# Designing a nanobody against a bacterial DUF6883 protein

The target is a bacterial DUF6883 domain-containing protein, possibly a single domain of it. Its binding site combines an aromatic helical patch, a strand surface bearing hydrophobic and charged side chains, and adjoining loops.

Target sequence: MKLPAAERAVIESAKIRDYLLSTSHPVGRFKAPFFASLGYTSANWHRLEADLRDLAISGDTEPGHDSPYGQKYEIRGTLKSPSGKLAEVVTIWIILFGGDVPQFVTAFPGETT

Starting nanobody (VHH, 118 residues): EVQLQASGGGLVQPGGSLRLSCAASGIDFRSSEMSWYRQAPGKQREVVATIFGNGFAGYQDSVEGRFTISRDMAKNTVYLQMNSLKPEDTAVYFCNAKLYRLYRDNYWGQGTQVTVSS

All structures and binding changes here are computed, and none is confirmed by measurement. Numbering runs sequentially along each chain and follows no antibody scheme.

In the starting model, binder V47, T50 and F52 gather around target F30, binder F56 covers target P33, F34 and P109, and binder E33 pairs with target K31. CDR3 meets the strands, where Y100 lies on target I92, T106 and F108, and R101 and D105 form salt bridges. Each variant is made from the working design, the best so far, which is initially this nanobody.

## 1. F52Y, G58A and Y103P

The binder with F52Y, G58A and Y103P is predicted to be a much weaker hit than the working design. In CDR2, F52 sits among target F30, K31, F108 and P109, while G58 grazes target F30. In CDR3, Y103 rests on target S67 and P68. The mutations add a hydroxyl, replace a flexible glycine and trade an aromatic ring for proline. The variant has no reliable pose, so the cause is unresolved.

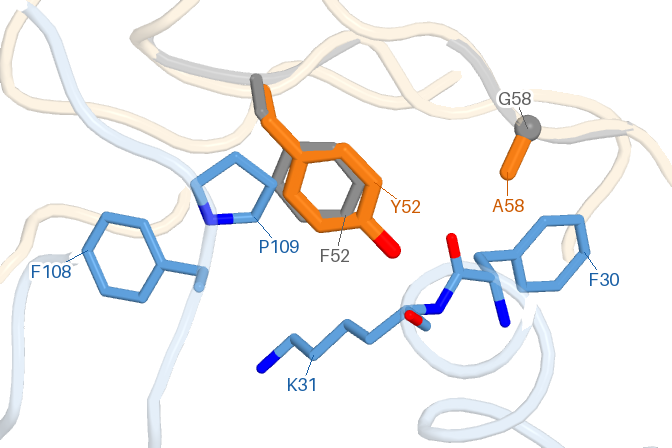
F52Y and G58A overlaid on the earlier pose near target F30, K31, F108 and P109, with old side chains gray, new ones orange and target residues blue. In every panel, a dashed line is a polar contact in that particular model; the text goes by what most predictions agree on, which may be fewer bonds.

## 2. N54R and L102S

Relative to the working design, N54R and L102S weaken the predicted association. Binder N54, in CDR2, lies against target P109 and G110, where a long, charged arginine may fit poorly. Binder L102 has a backbone hydrogen bond to target K72 that serine could in principle keep, but the new pose is too uncertain to tell.

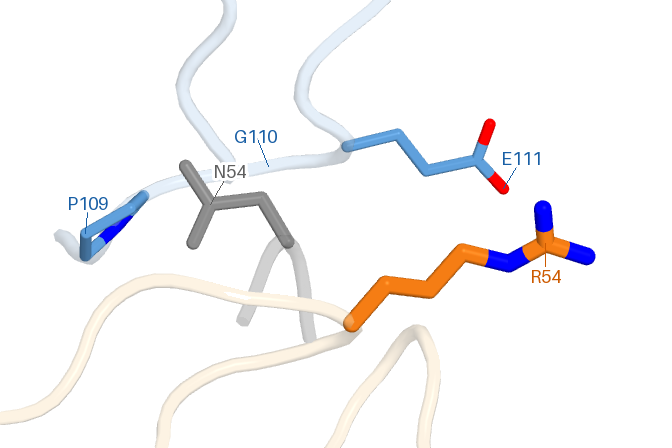
N54R beside target P109, G110 and E111.

## 3. T50L, N54H and R101L

For the T50L, N54H and R101L variant, we'd expect weaker binding than the working design's. Leucine cannot reproduce the salt bridges from binder R101 to target E62 and E74, a plausible cost. The other mutations add bulk beside target F30 and P109, and without a dependable pose they remain suspects too.

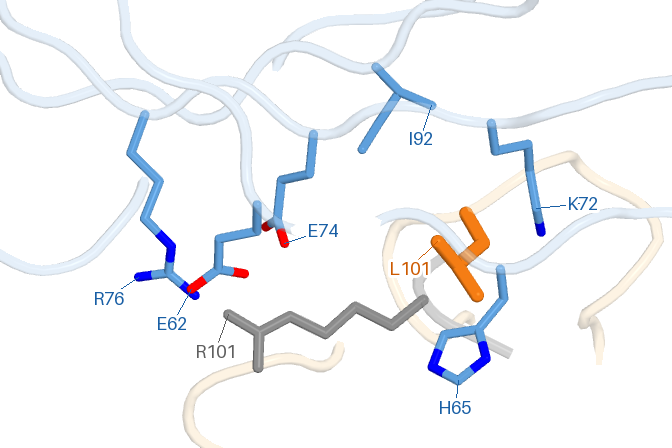
R101L overlaid on the earlier pose near target E62, H65, E74 and R76.

## 4. F52K and F56L

If F52K and F56L are made, binding is predicted to be far poorer. Both CDR2 rings ordinarily lie against the target's helical patch and P109. Lysine brings a positive charge near target K31, and leucine offers less flat surface to target P33 and F34. No convincing pose emerges, so lost aromatic packing is only an inference.

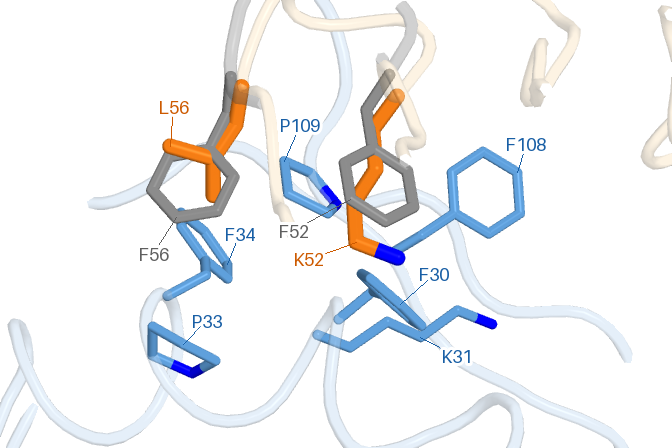
F52K and F56L overlaid on the earlier pose among target F30, K31, P33, F34 and P109.

## 5. S31K, G58L and Y103F

The S31K, G58L and Y103F variant is modelled as binding much worse. Beforehand, binder S31 in CDR1 just reaches target R76, and binder G58 skims target F30. Lysine could repel that arginine, leucine could crowd the phenylalanine, and binder Y103 loses its hydroxyl. No trustworthy pose separates these possibilities.

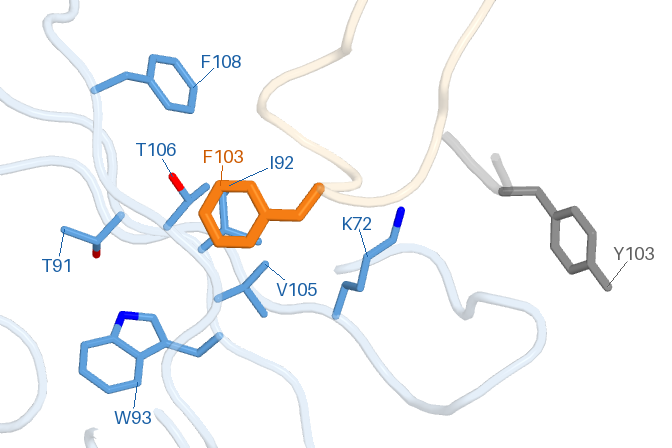
Y103F overlaid on the earlier pose, with target K72, I92, W93 and F108.

## 6. E33D, F56L and Y100F

The binder with E33D, F56L and Y100F is a much weaker predicted hit than the working design. Aspartate keeps the charge of CDR1's E33 but may fall short of target K31. Binder F56 again loses its ring, while Y100 loses only its hydroxyl over the target's strands. With no settled pose, none can be singled out.

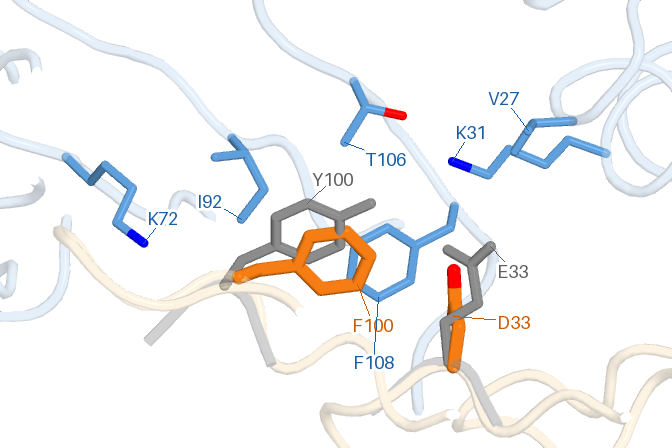
Y100F and E33D overlaid on the earlier pose near target K31, K72, I92 and F108.

## 7. Y100R and Y103S

Relative to the working design, Y100R and Y103S weaken the computed association. Arginine puts a charge where a ring covered target I92, T106 and F108, and serine leaves little to rest on target S67 and P68. Poorer CDR3 packing is a reasonable reading, although the new contacts are uncertain.

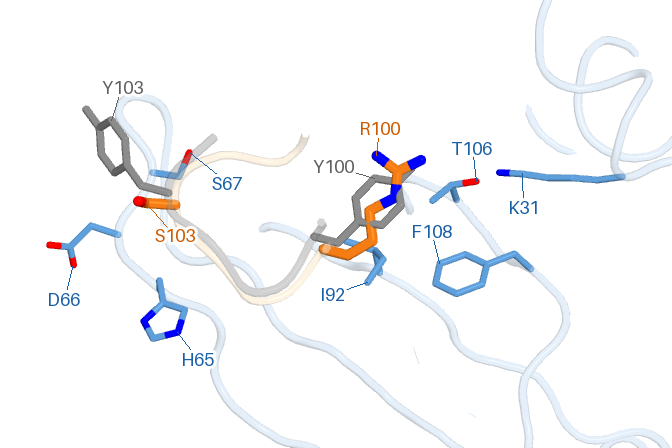
Y100R and Y103S with target D66, S67, I92, T106 and F108.

## 8. F52Y and R101K

For the F52Y and R101K variant, we'd expect stronger binding than the working design's. Binder Y52 preserves the ring's contacts with target F30, K31, F108 and P109. Binder K101 keeps the salt bridge to target E74, loses the one to E62 and gains a backbone-to-backbone hydrogen bond with target H65. It also avoids arginine's close approach to the like charge of target R76. Either mutation could account for the gain, and both enter the working design.

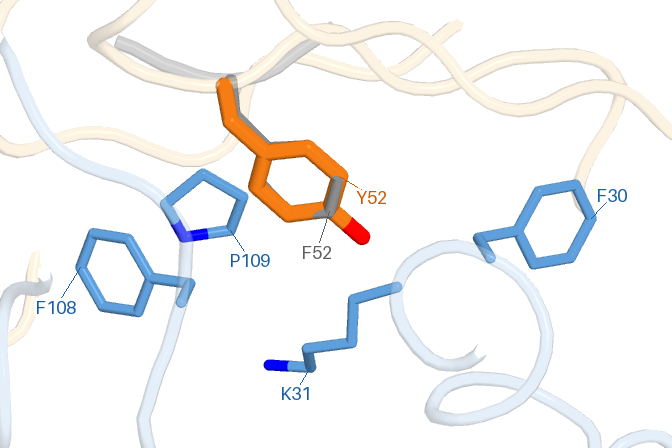
F52Y among target F30, K31, F108 and P109.

## 9. R30M, G53N and K101Y

If R30M, G53N and K101Y are made, binding is expected to be far poorer. Binder R30 leans on target E111, binder G53 brushes the target's P109–E111 stretch, and binder K101 pairs with target E74. Removing positive charges near these acids may hurt, as may adding a side chain at the glycine. The variant cannot be placed reliably.

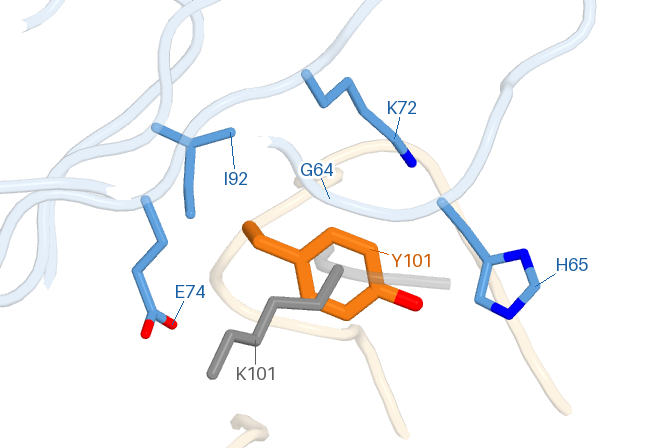
K101Y overlaid on the earlier pose near target H65, K72 and E74.

## 10. Y100W and Y103P

The Y100W and Y103P variant is predicted to bind about as well as the working design. Binder W100 keeps contact with target I92, T106 and F108 and reaches V105, but the backbone hydrogen bond to target K72 disappears. Binder P103 touches target H65, whereas tyrosine covered D66, S67 and P68. Gains and losses may cancel. Neither mutation is carried forward.

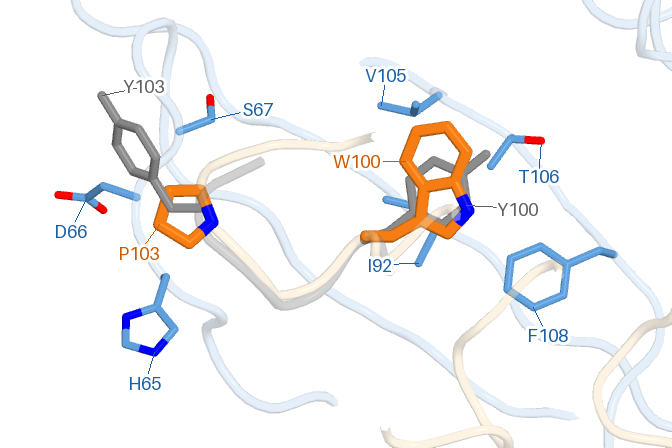
Y100W and Y103P with target H65, S67, I92, V105 and F108.

## 11. E33Y, F56Y and K101R

The binder with E33Y, F56Y and K101R is computed to be a much weaker hit than the working design. Binder E33 touches target F108 and forms a salt bridge with K31, which tyrosine cannot make. F56Y adds a hydroxyl by the target's nonpolar P33, F34 and P109. K101R restores the starting residue, making the other two likelier causes, though no firm pose supports this.

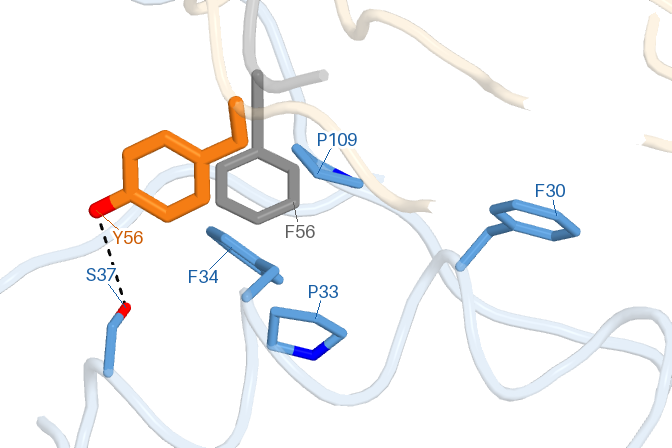
F56Y beside target F30, P33, F34, S37 and P109.

## 12. S31N, F56L and Y103H

Relative to the working design, S31N, F56L and Y103H greatly weaken the predicted association. Binder S31 now hydrogen-bonds to target R76, a geometry asparagine may not match. Histidine offers a smaller ring to target D66–P68, and leucine removes the aromatic face beside target P33 and F34. The pose is unresolved, but F56L is a recurring suspect.

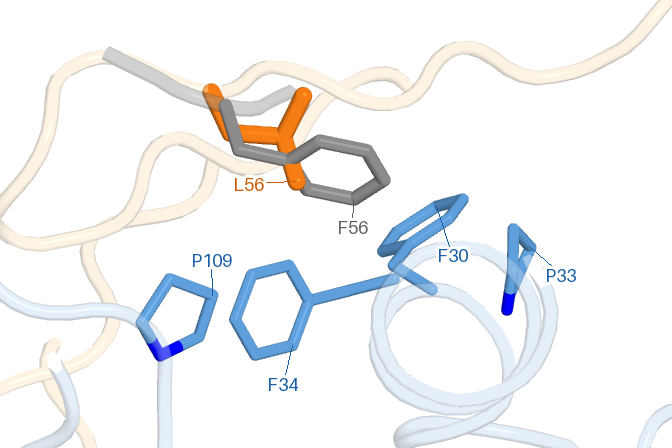
F56L beside target F30, P33, F34 and P109.

## 13. S31R, E33Q and F56L

For the S31R, E33Q and F56L variant, we'd expect much weaker binding than the working design's. Besides losing the F56 ring, the binder gains a positive charge near target R76 and loses the negative one facing target K31. Both changes seem ill suited to these basic residues, though there is no dependable pose to check.

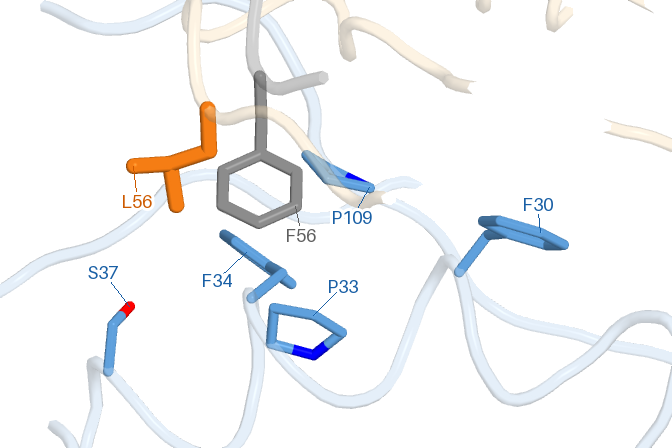
F56L with target F30, P33, F34, S37 and P109.

## 14. S32K and Y59L

If S32K and Y59L are made, predicted binding is poorer. Binder S32 only grazes target F108, and lysine finds no lasting partner. Binder position 59 stays at the fringe of target F30. Elsewhere, binder E33, Y52 and N54 lose their packing against target F108, F30 and P109, respectively, while binder D61 gains a salt bridge to target R29. This suggests that peripheral residues help seat their neighbours.

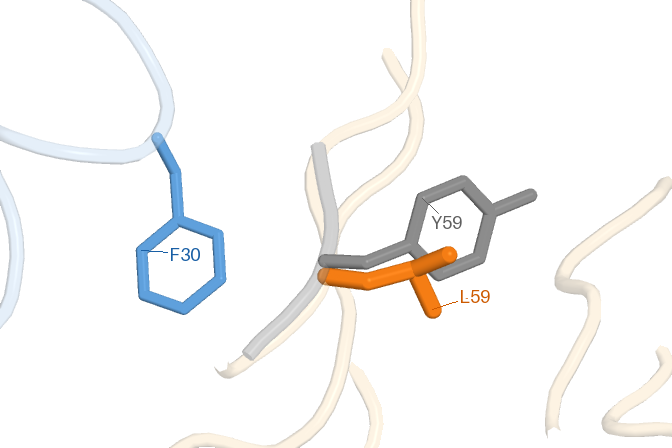
Y59L beside target F30.

## 15. F56I and Y100L

The F56I and Y100L variant is modelled as binding much worse. Branched aliphatic side chains replace the rings facing target P33, F34 and P109 and target I92, T106 and F108. No reliable pose results, but hydrophobicity alone appears insufficient at one or both positions.

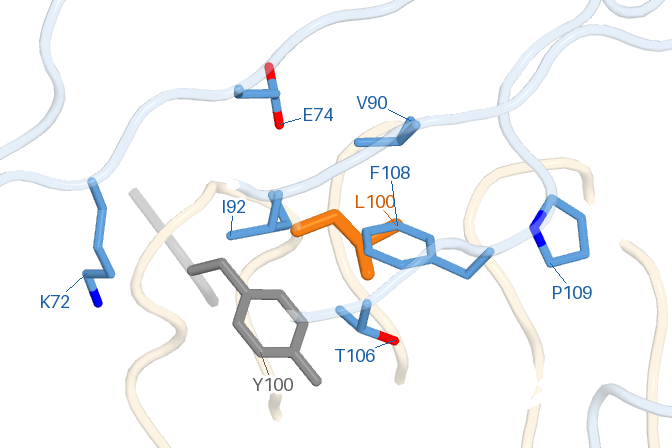
Y100L overlaid on the earlier pose near target K72, I92, T106 and F108.

## 16. L99D, Y100W and K101R

The binder with L99D, Y100W and K101R is predicted to be a much stronger hit than the working design. Binder L99 has no lasting contact, whereas D99 puts a complementary charge just within reach of target K72. Binder W100 extends the packing to target V105, this time keeping the backbone hydrogen bond to K72. Binder R101 retains a backbone hydrogen bond to target H65 and the E74 salt bridge, and adds packing against H65, despite approaching target R76 again.

Elsewhere, binder R30 gains a backbone hydrogen bond to target R76, and binder D105 loses its salt bridge to target K72. Broader packing and better-placed charge may act together, but no mutation is isolated. All three are carried forward.

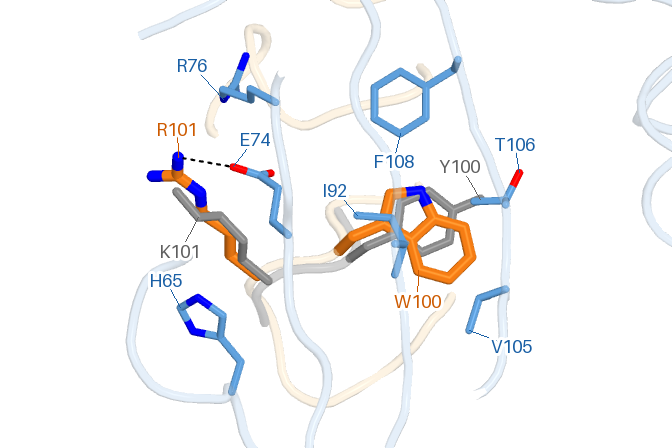
Y100W and K101R with target H65, E74, R76, I92, V105 and F108.

## The resulting design

Variant 16 is the best overall, with far stronger predicted binding than the start. It carries F52Y, L99D and Y100W, with position 101 back at arginine.

Final sequence: EVQLQASGGGLVQPGGSLRLSCAASGIDFRSSEMSWYRQAPGKQREVVATIYGNGFAGYQDSVEGRFTISRDMAKNTVYLQMNSLKPEDTAVYFCNAKDWRLYRDNYWGQGTQVTVSS

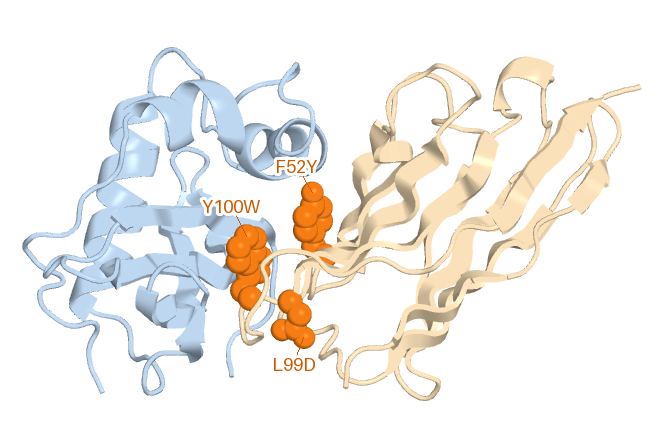
The final complex, with the target pale blue, the binder pale orange and side chains that differ from the start as orange spheres.

## What this target wants

Every variant combines mutations, so preferences at single positions are inferred. The predictions favor aromatic residues at binder positions 52, 56 and 100. Y52 spans target F30, K31, F108 and P109, and in the final model hydrogen-bonds to the K31 backbone. Binder F56 covers target P33, F34 and P109, and every variant replacing it, even with tyrosine, is predicted to bind far worse. Binder W100 covers the target's strands around I92 and F108.

Around these rings, the predictions favor matched polar groups on the binder: glutamate at 33 for target K31, arginine or lysine at 101 for target E74, serine at 31 for target R76, and possibly aspartate at 99 for target K72. The case for E33 rests mainly on its salt bridge, since it only changes alongside F56.

The predictions disfavor replacing the central rings with aliphatic or charged side chains, adding positive charge at binder position 31 or 32, and removing the charge at binder position 33 or 101.